# Editing a minibinder against a Bacteroidota heme oxygenase

The binder covers a helical surface of heme oxygenase from Bacteroidota, where lysines and a glutamate surround a patch of isoleucines. Every structure and outcome here comes from a predictive model, and no binding was measured.

Target: MISSIIKDATMPAHKKLEKQVILKLKAIRSNEDYSALLKNFNDYFDAVEKAIAPYINPEVLADYGQRRNSAYIKRDITELGGDPIPAASVEVPEIQNSLDAMAALYVMEGSIMGGKIIVQMLAKAGITKGVSFFSGYGEDTGRLWGTFIKALDRTGTNEEDEKRAVKIANDTFNCFAKVF

Starting binder, 74 residues: MKKYTDEELEKYLDAMIEGKPIDSLSKEDAKALFSNMIEKWNSQILLEYLKEYLEENGLKEKYPDAYNLVVDAQ

Computed backbone of the complex, before any changes:
């Protein structure tokens, strides 16, 4: 299955990104510090969403319109008193088709697993506002991830697809790391 | 070693996040719980959380094998 190949091949880039996010999270002391982290996420999520938008439709991912997106981040930044306007120039992978879009979305959707832990880490730092993005889907998290993985596995079926998807997913992780 | 279901792992993580102690587990069951969580989620964010949970709740000495699993996986 292409999703398993992506998971295994992107593990080093994923681990590197997570370690950077952990360092940022541990440095948060105020709503302003947290808003700055959310701005980094908003810059990247907004840019990726714009790049993938031409290639995601109901045939590719039926529930895409119901999934978490950068509007959640913008709302959270606003609640914290920050500026939700994303950066104008953010490096993202070159997205050319639905497979590329789904490989990039794998990275963006995969962040939900850590979200409830991030909310707890913020609460320990006295930060309880602006958590809608990291709160994810609650009880629906496993189901929505399973539905996404099935759609991803339908999008790519051959060795060339696998190599392309791995490249795009790794590039997505690596560009994400650059916004911090 | 005990195998935890995905449902059990989610419930334990939720309880830990809510601040509920897990100190009723045997050393073997706690090691199995953490081993199963690490395998299931494979996440540096989870590993950091689990380490801090054991440290902050005074459980490092009670569950040394679970603690070592977490540190070794980082």
């Amino acid at each position: 299955m292409i999703s398993s190949i992506i998971k295994d091949a992107t593990m080093p880039a994923h681990k590197k990104l997570e370690k950077q996010v952990i360092l940022k999270l541990k440095a948060i002391r105020s709503n302003e510090d947290y808003s700055a982290l959310l701005k980094n996420f908003n810059d990247y999520f907004d840019a990726v969403e714009k790049a993938i938008a031409p290639y995601i439709n109901p045939e590719v991912l039926a529930d895409y319109g119901q999934r978490r997106n950068s509007a959640y981040i913008k709302r959270d930044i606003t609640e914290l008193g920050g500026d939700p306007i994303p950066a104008a120039s953010v490096e993202v992978p070159e997205i050319q088709n639905s497979l590329d879009a789904m490989a990039a979305l794998y990275v963006m959707e995969g962040s939900i697993m850590g979200g409830k832990i991030i909310v707890q880490m913020l609460a320990k730092a006295g930060i309880t506002k602006g958590v809608s993005f990291f709160s994810g889907y609650g009880e629906d998290t496993g189901r929505l991830w399973g539905t996404f993985i099935k759609a991803l596995d339908r999008t790519g079926t051959n060795e060339e697809d696998e190599k392309r998807a791995v490249k795009i997913a790794n590039d997505t992780f690596n560009c994400f790391a650059k916004v911090f | 070693m005990k195998k935890y279901t995905d449902e059990e792992l989610e419930k334990y993580l939720d309880a830990m996040i809510e601040g509920k102690p897990i100190d009723s587990l045997s050393k073997e069951d706690a090691k199995a719980l953490f081993s199963n969580m690490i395998e299931k989620w494979n996440s540096q964010i989870l590993l950091e959380y689990l380490k801090e949970y054991l440290e902050e709740n005074g459980l490092k000495e009670k569950y040394p094998d679970a603690y070592n699993l977490v540190v070794d996986a980082q």

Each candidate is made from the working design, the best so far, and compared with it. Edits are always in the binder and carry forward only if the candidate scores higher.

## Candidate 1

In helix 3, Gln44 lies against the target's Lys15, Glu18 and Lys19, and Tyr49 against its Ile117. What does Gln44Glu/Tyr49Phe do?

Predicted binding is stronger, and this becomes the working design. Glu44 adds a salt bridge to target Lys15, while Phe49 stays on Ile117 without the polar hydroxyl. Binder Asn42 also replaces Gln74 in hydrogen bonding to Lys15. Either edit could be responsible.

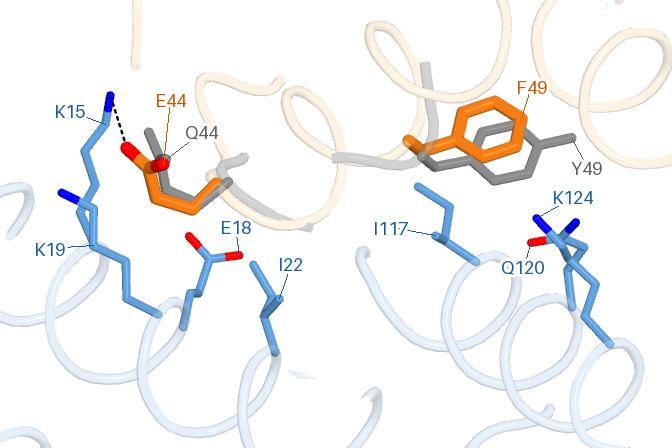
Gln44Glu/Tyr49Phe near target Lys15, Glu18 and Ile117, with old side chains gray, new ones orange and target residues blue. Here and below, any dashes link polar atoms that lie close in one sampled model; the text counts only contacts that most of the models share.

## Candidate 2

Ile17 in helix 1 touches target Lys116 and Gln120, loop residue Ser43 hydrogen bonds to target Glu18, and Ile45 in helix 3 meets target Glu18, Ile22, Ile117 and Ile118. How does Ile17Asp/Ser43Arg/Ile45Ser fare?

It scores far below the working design. The model cannot place it reliably, so its contacts are unknown. Losing two hydrophobic side chains is a plausible cause.

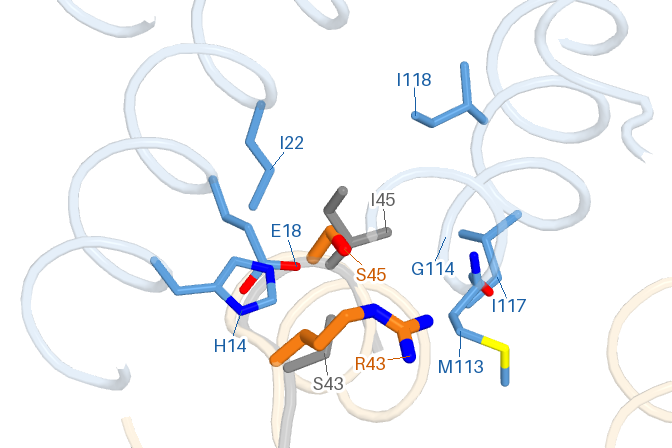
Ile45Ser and Ser43Arg, laid onto the earlier pose, near target Glu18, Ile22 and Ile118.

## Candidate 3

Leu13 grazes target Lys116, Ile17 rests against it, and Leu47 has no steady target contact. What follows from Leu13Ala/Ile17Arg/Leu47Phe?

By the model, binding is less likely. Arg17 puts positive charge beside Lys116, and the salt bridges from binder Glu10 and Glu44 disappear. Repulsion may contribute.

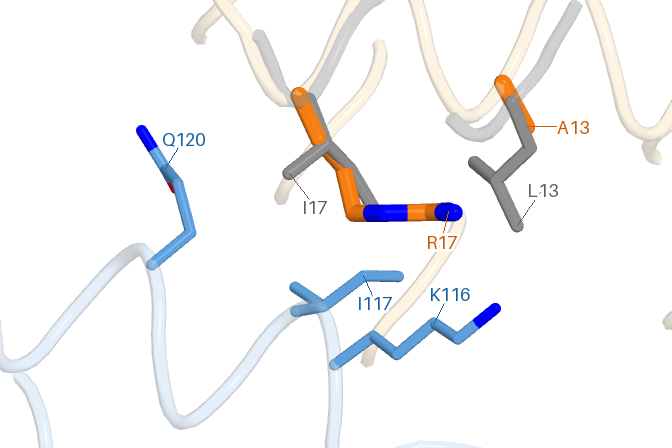
Ile17Arg and Leu13Ala beside target Lys116, Ile117 and Gln120.

## Candidate 4

Along helix 3, Glu48 pairs with target Lys26 and Glu56 with target Lys124. Does Glu48Lys/Glu56Gln help or hurt?

Predicted binding is much weaker. Lys48 faces a like charge, Gln56 only brushes Lys124, and binder Glu52 loses its own bridge to Lys26. These target lysines probably need acidic partners.

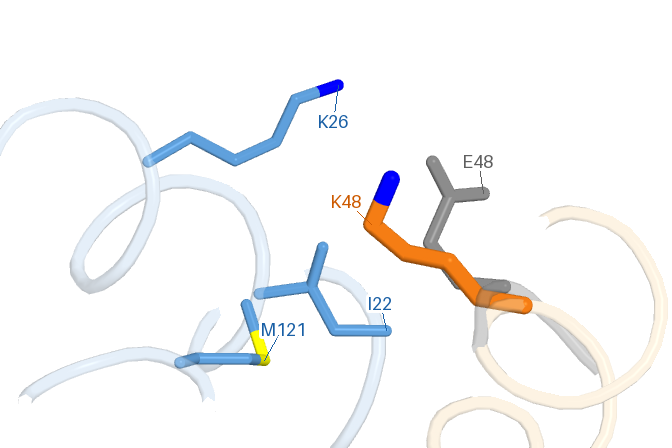
Glu48Lys near target Ile22 and Lys26.

## Candidate 5

Asp14 and Glu52 form salt bridges with target Lys116 and Lys26, respectively, and Ile17 touches target Lys116 and Gln120. Where does Asp14Trp/Ile17His/Glu52Gln land?

It lands far below the working design. Trp14 lies against Lys116 and His17 gains a backbone hydrogen bond with Gln120, but neither seems to repay the loss of two salt bridges.

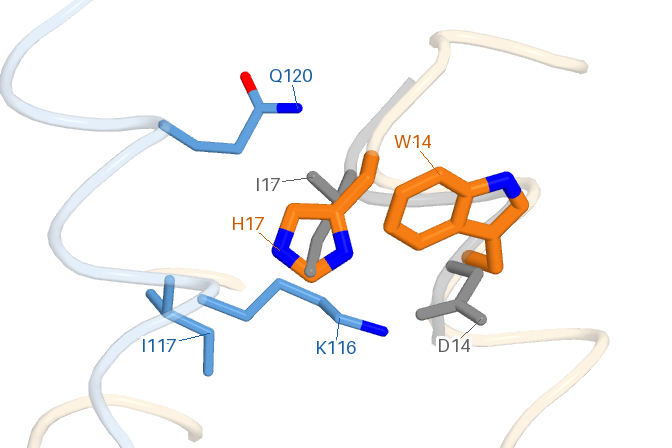
Ile17His and Asp14Trp beside target Lys116 and Gln120.

## Candidate 6

Ala30 in helix 2 has no steady target contact, while Glu44 pairs with target Lys15. What comes of Ala30Val/Glu44Gln?

The score is essentially unchanged, and the working design stays. Gln44 loses the salt bridge but keeps its packing, and binder Gln74 gains backbone hydrogen bonds with target Lys15 and Lys19. The charge at 44 looks dispensable, hinting that Phe49 mattered in candidate 1.

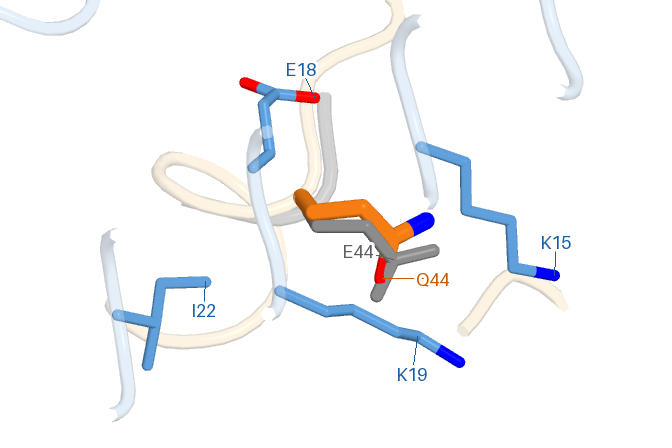
Glu44Gln among target Lys15, Glu18 and Lys19.

## Candidate 7

Leu13 in helix 1 skims target Lys116, and Leu46 in helix 3 sits on target Ile117. How does Leu13Trp/Leu46Thr compare?

The model makes it much less likely to bind. Trp13 reaches Ile117, but Thr46 hardly does, and binder Asn42 and Ser43 lose their contacts with target Met11 and Glu18. The swap in bulk may unsettle the fit.

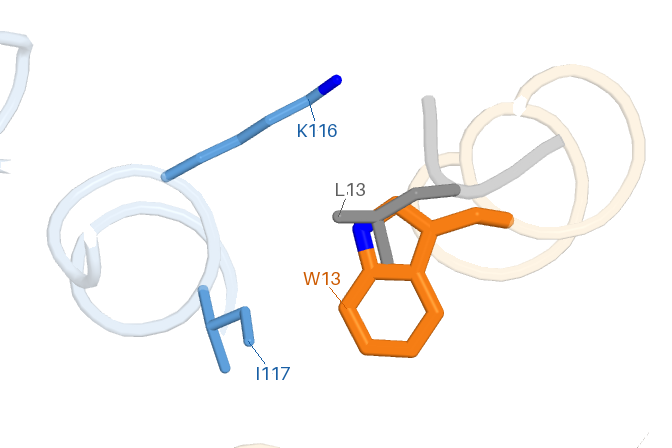
Leu13Trp near target Lys116 and Ile117.

## Candidate 8

Glu10 and Asp14 in helix 1 both pair with target Lys116. What happens with Glu10Trp/Asp14Gln?

Predicted binding weakens sharply. Trp10 finds target Met113, Thr141 and Gly142, but both bridges go, as does some packing by binder Ile17, Leu46 and Glu48. Lys116 may need an acid nearby, or the tryptophan may shift the binder.

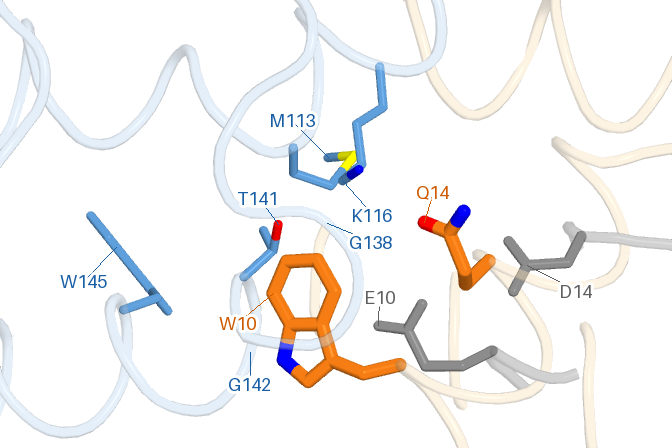
Glu10Trp/Asp14Gln near target Met113, Lys116, Thr141 and Gly142.

## Candidate 9

Ile17 contacts target Lys116 and Gln120, and Leu46 contacts target Ile117. What is the effect of Ile17Glu/Leu46Ser?

The candidate scores far lower. Glu17 touches Gln120 but forms no bridge to Lys116, and Ser46 scarcely reaches Ile117. The same loop contacts vanish as in candidate 7, suggesting that a small polar residue at 46 leaves the interface poorly supported.

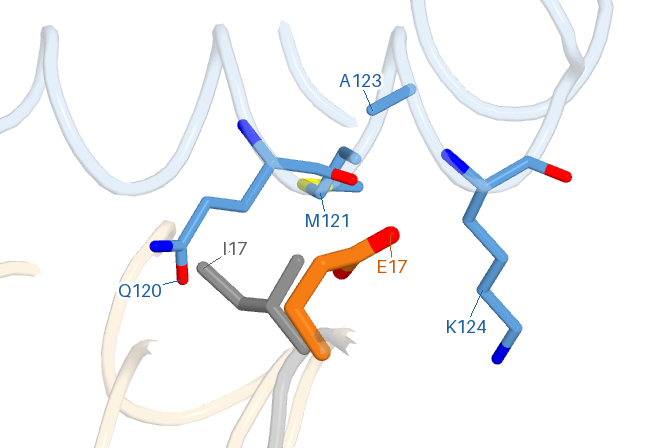
Ile17Glu, with the old binder laid onto the new pose, near target Gln120 and Lys124.

## Candidate 10

Glu39 in helix 2 makes no lasting target contact, whereas Glu52 pairs with target Lys26. What does Glu39Ala/Glu52Lys change?

Predicted binding is weaker. Neither new residue holds a target contact, so the lost bridge is the likeliest cause.

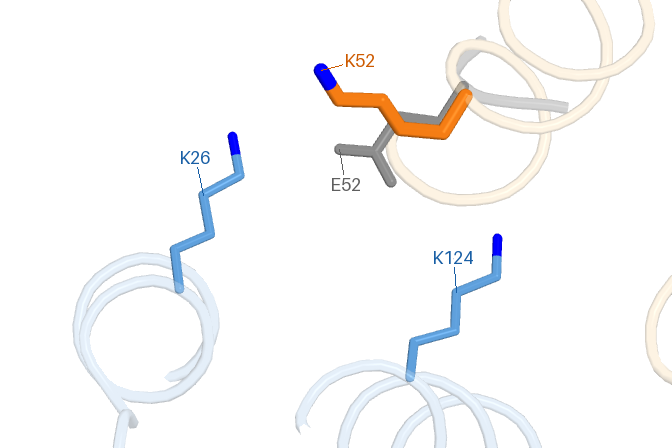
Glu52Lys near target Lys26 and Lys124.

## Candidate 11

Glu10 pairs with target Lys116. In the loop, Asn42 touches target Met11 and hydrogen bonds to its Lys15, while Ser43 bonds to its Glu18. How does Glu10Asp/Asn42Ile/Ser43Lys do?

Binding becomes far less likely, by the model, and no dependable pose emerges. The loop may need its small polar side chains, though no edit is isolated.

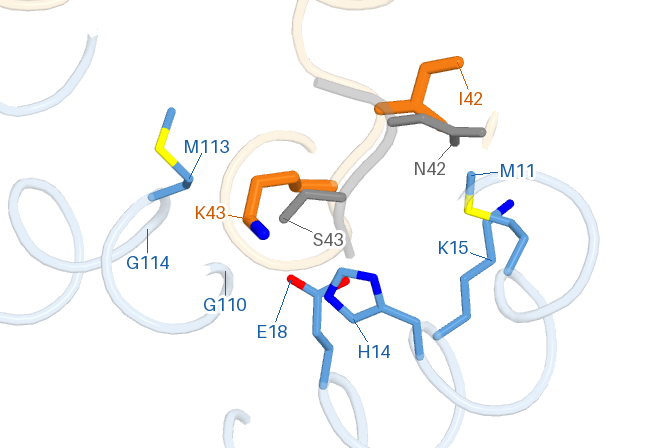
Ser43Lys and Asn42Ile near target Met11, Lys15 and Glu18.

## Candidate 12

Glu10 and Glu52 bridge to target Lys116 and Lys26, respectively. What results from Glu10His/Glu52Lys?

It scores below the working design. His10 only grazes target Met113 and Gly142, and Lys52 again has no steady partner. The resemblance to candidate 10 points toward their shared edit, Glu52Lys.

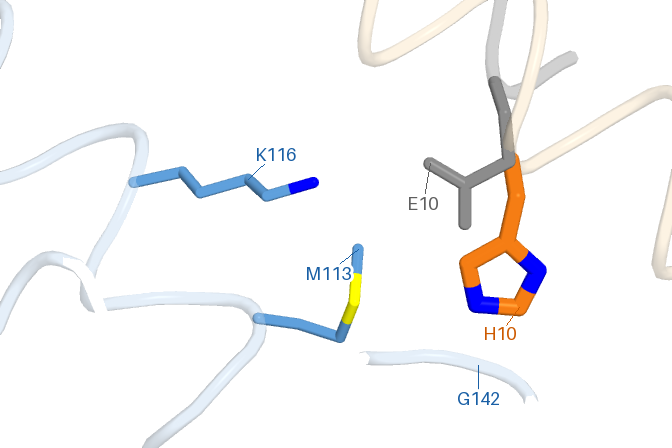
Glu10His near target Met113, Lys116 and Gly142.

## Candidate 13

Glu10 pairs with target Lys116, while Ala30 and helix 4's Pro64 have no steady target contacts. Where does Glu10Lys/Ala30Val/Pro64Ser fall?

It scores above the working design and replaces it. None of the new residues steadily touches the target, so contacts do not explain the gain. The Glu10 bridge appears expendable, perhaps because binder Asp14 still pairs with Lys116.

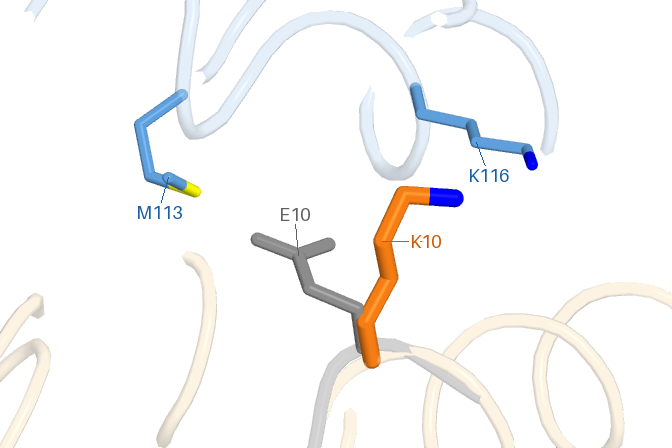
Glu10Lys near target Met113 and Lys116.

## Candidate 14

Lys40 in helix 2 brushes target Lys7, Asn42 bonds to target Lys15, and Ile45 nestles among target Glu18, Ile22, Ile117 and Ile118. What does Lys40Leu/Asn42Tyr/Ile45Thr bring?

Predicted binding is far weaker. Tyr42 keeps the hydrogen bond, but Thr45 retains only Ile117, and binder Ser43 and Leu46 lose their contacts. Threonine is probably too small and polar for this patch.

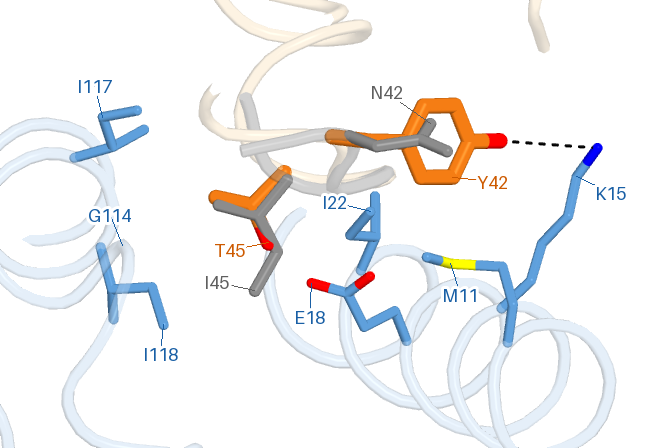
Ile45Thr and Asn42Tyr near target Lys15, Ile22, Ile117 and Ile118.

## Candidate 15

Asn42 bonds to target Lys15, Ala73 in helix 4 skims that lysine, and Phe49 now lies against target Ile117 and Gln120. How does Asn42Arg/Phe49Leu/Ala73Ile turn out?

Its score is much lower. Arg42 has no steady contact, Leu49 misses Gln120, and binder Ser43 and Glu44 lose their hydrogen bond and salt bridge, respectively. Positive charge near Lys15 and the missing ring could both contribute.

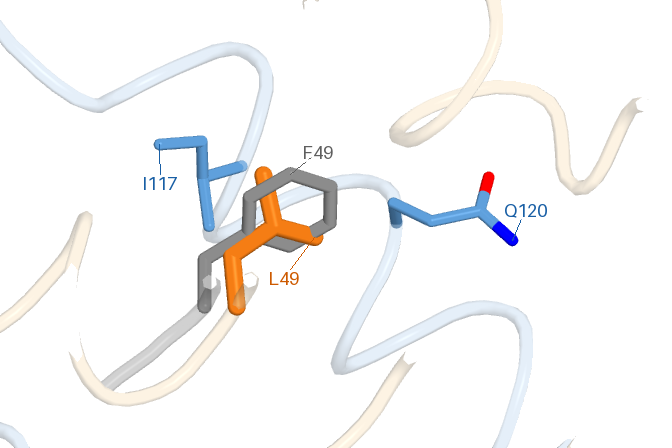
Phe49Leu beside target Ile117 and Gln120.

## Candidate 16

Ser43 hydrogen bonds to target Glu18, and Glu44 pairs with target Lys15. What about Ser43Asn/Glu44Tyr?

By the model, it is much less likely to bind. Both interactions go, and binder Leu46 leaves target Ile117. Since candidate 6 tolerated losing the bridge, the missing serine bond or the tyrosine's bulk is more suspect.

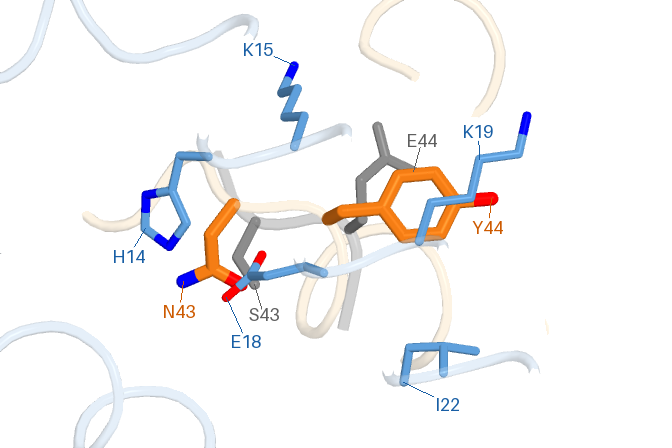
Glu44Tyr and Ser43Asn near target Lys15, Glu18 and Lys19.

## The final design

Candidate 13 is the best overall, carrying Glu10Lys/Ala30Val/Gln44Glu/Tyr49Phe/Pro64Ser. It scores far above the start, with a confidently predicted interface.

Final binder: MKKYTDEELKKYLDAMIEGKPIDSLSKEDVKALFSNMIEKWNSEILLEFLKEYLEENGLKEKYSDAYNLVVDAQ

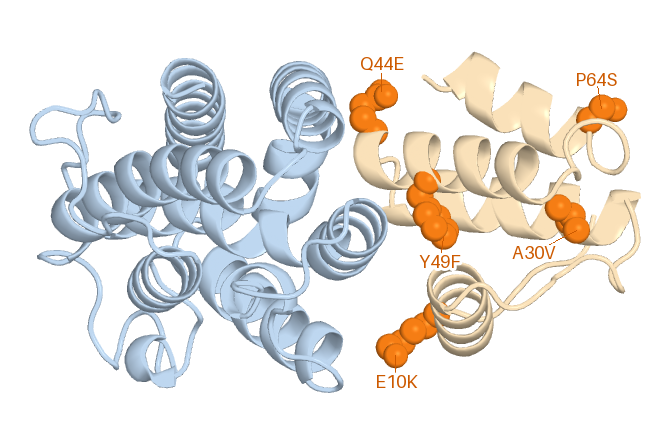
The final complex, with the target pale blue, the binder pale orange and side chains that differ from the start as orange spheres.

## What this target wants

Because edits came in groups, preferences at single positions are inferences. The predictions favor hydrophobic binder residues around target Ile117: isoleucine at 17 and 45, leucine at 46 and phenylalanine at 49, with Ile45 also reaching target Ile22 and Ile118.

Around that core they favor acids facing the target's lysines: Asp14 for Lys116, Glu48 and Glu52 for Lys26, and Glu56 for Lys124. Position 44 accepts glutamate or glutamine, and position 10 need not be acidic. In the loop, small polar Asn42 and Ser43 supply hydrogen bonds to target Lys15 and Glu18.

The predictions argue against small polar residues at 45 or 46, bulkier residues at 42 to 44, and positive charges at 17, 48 or 52.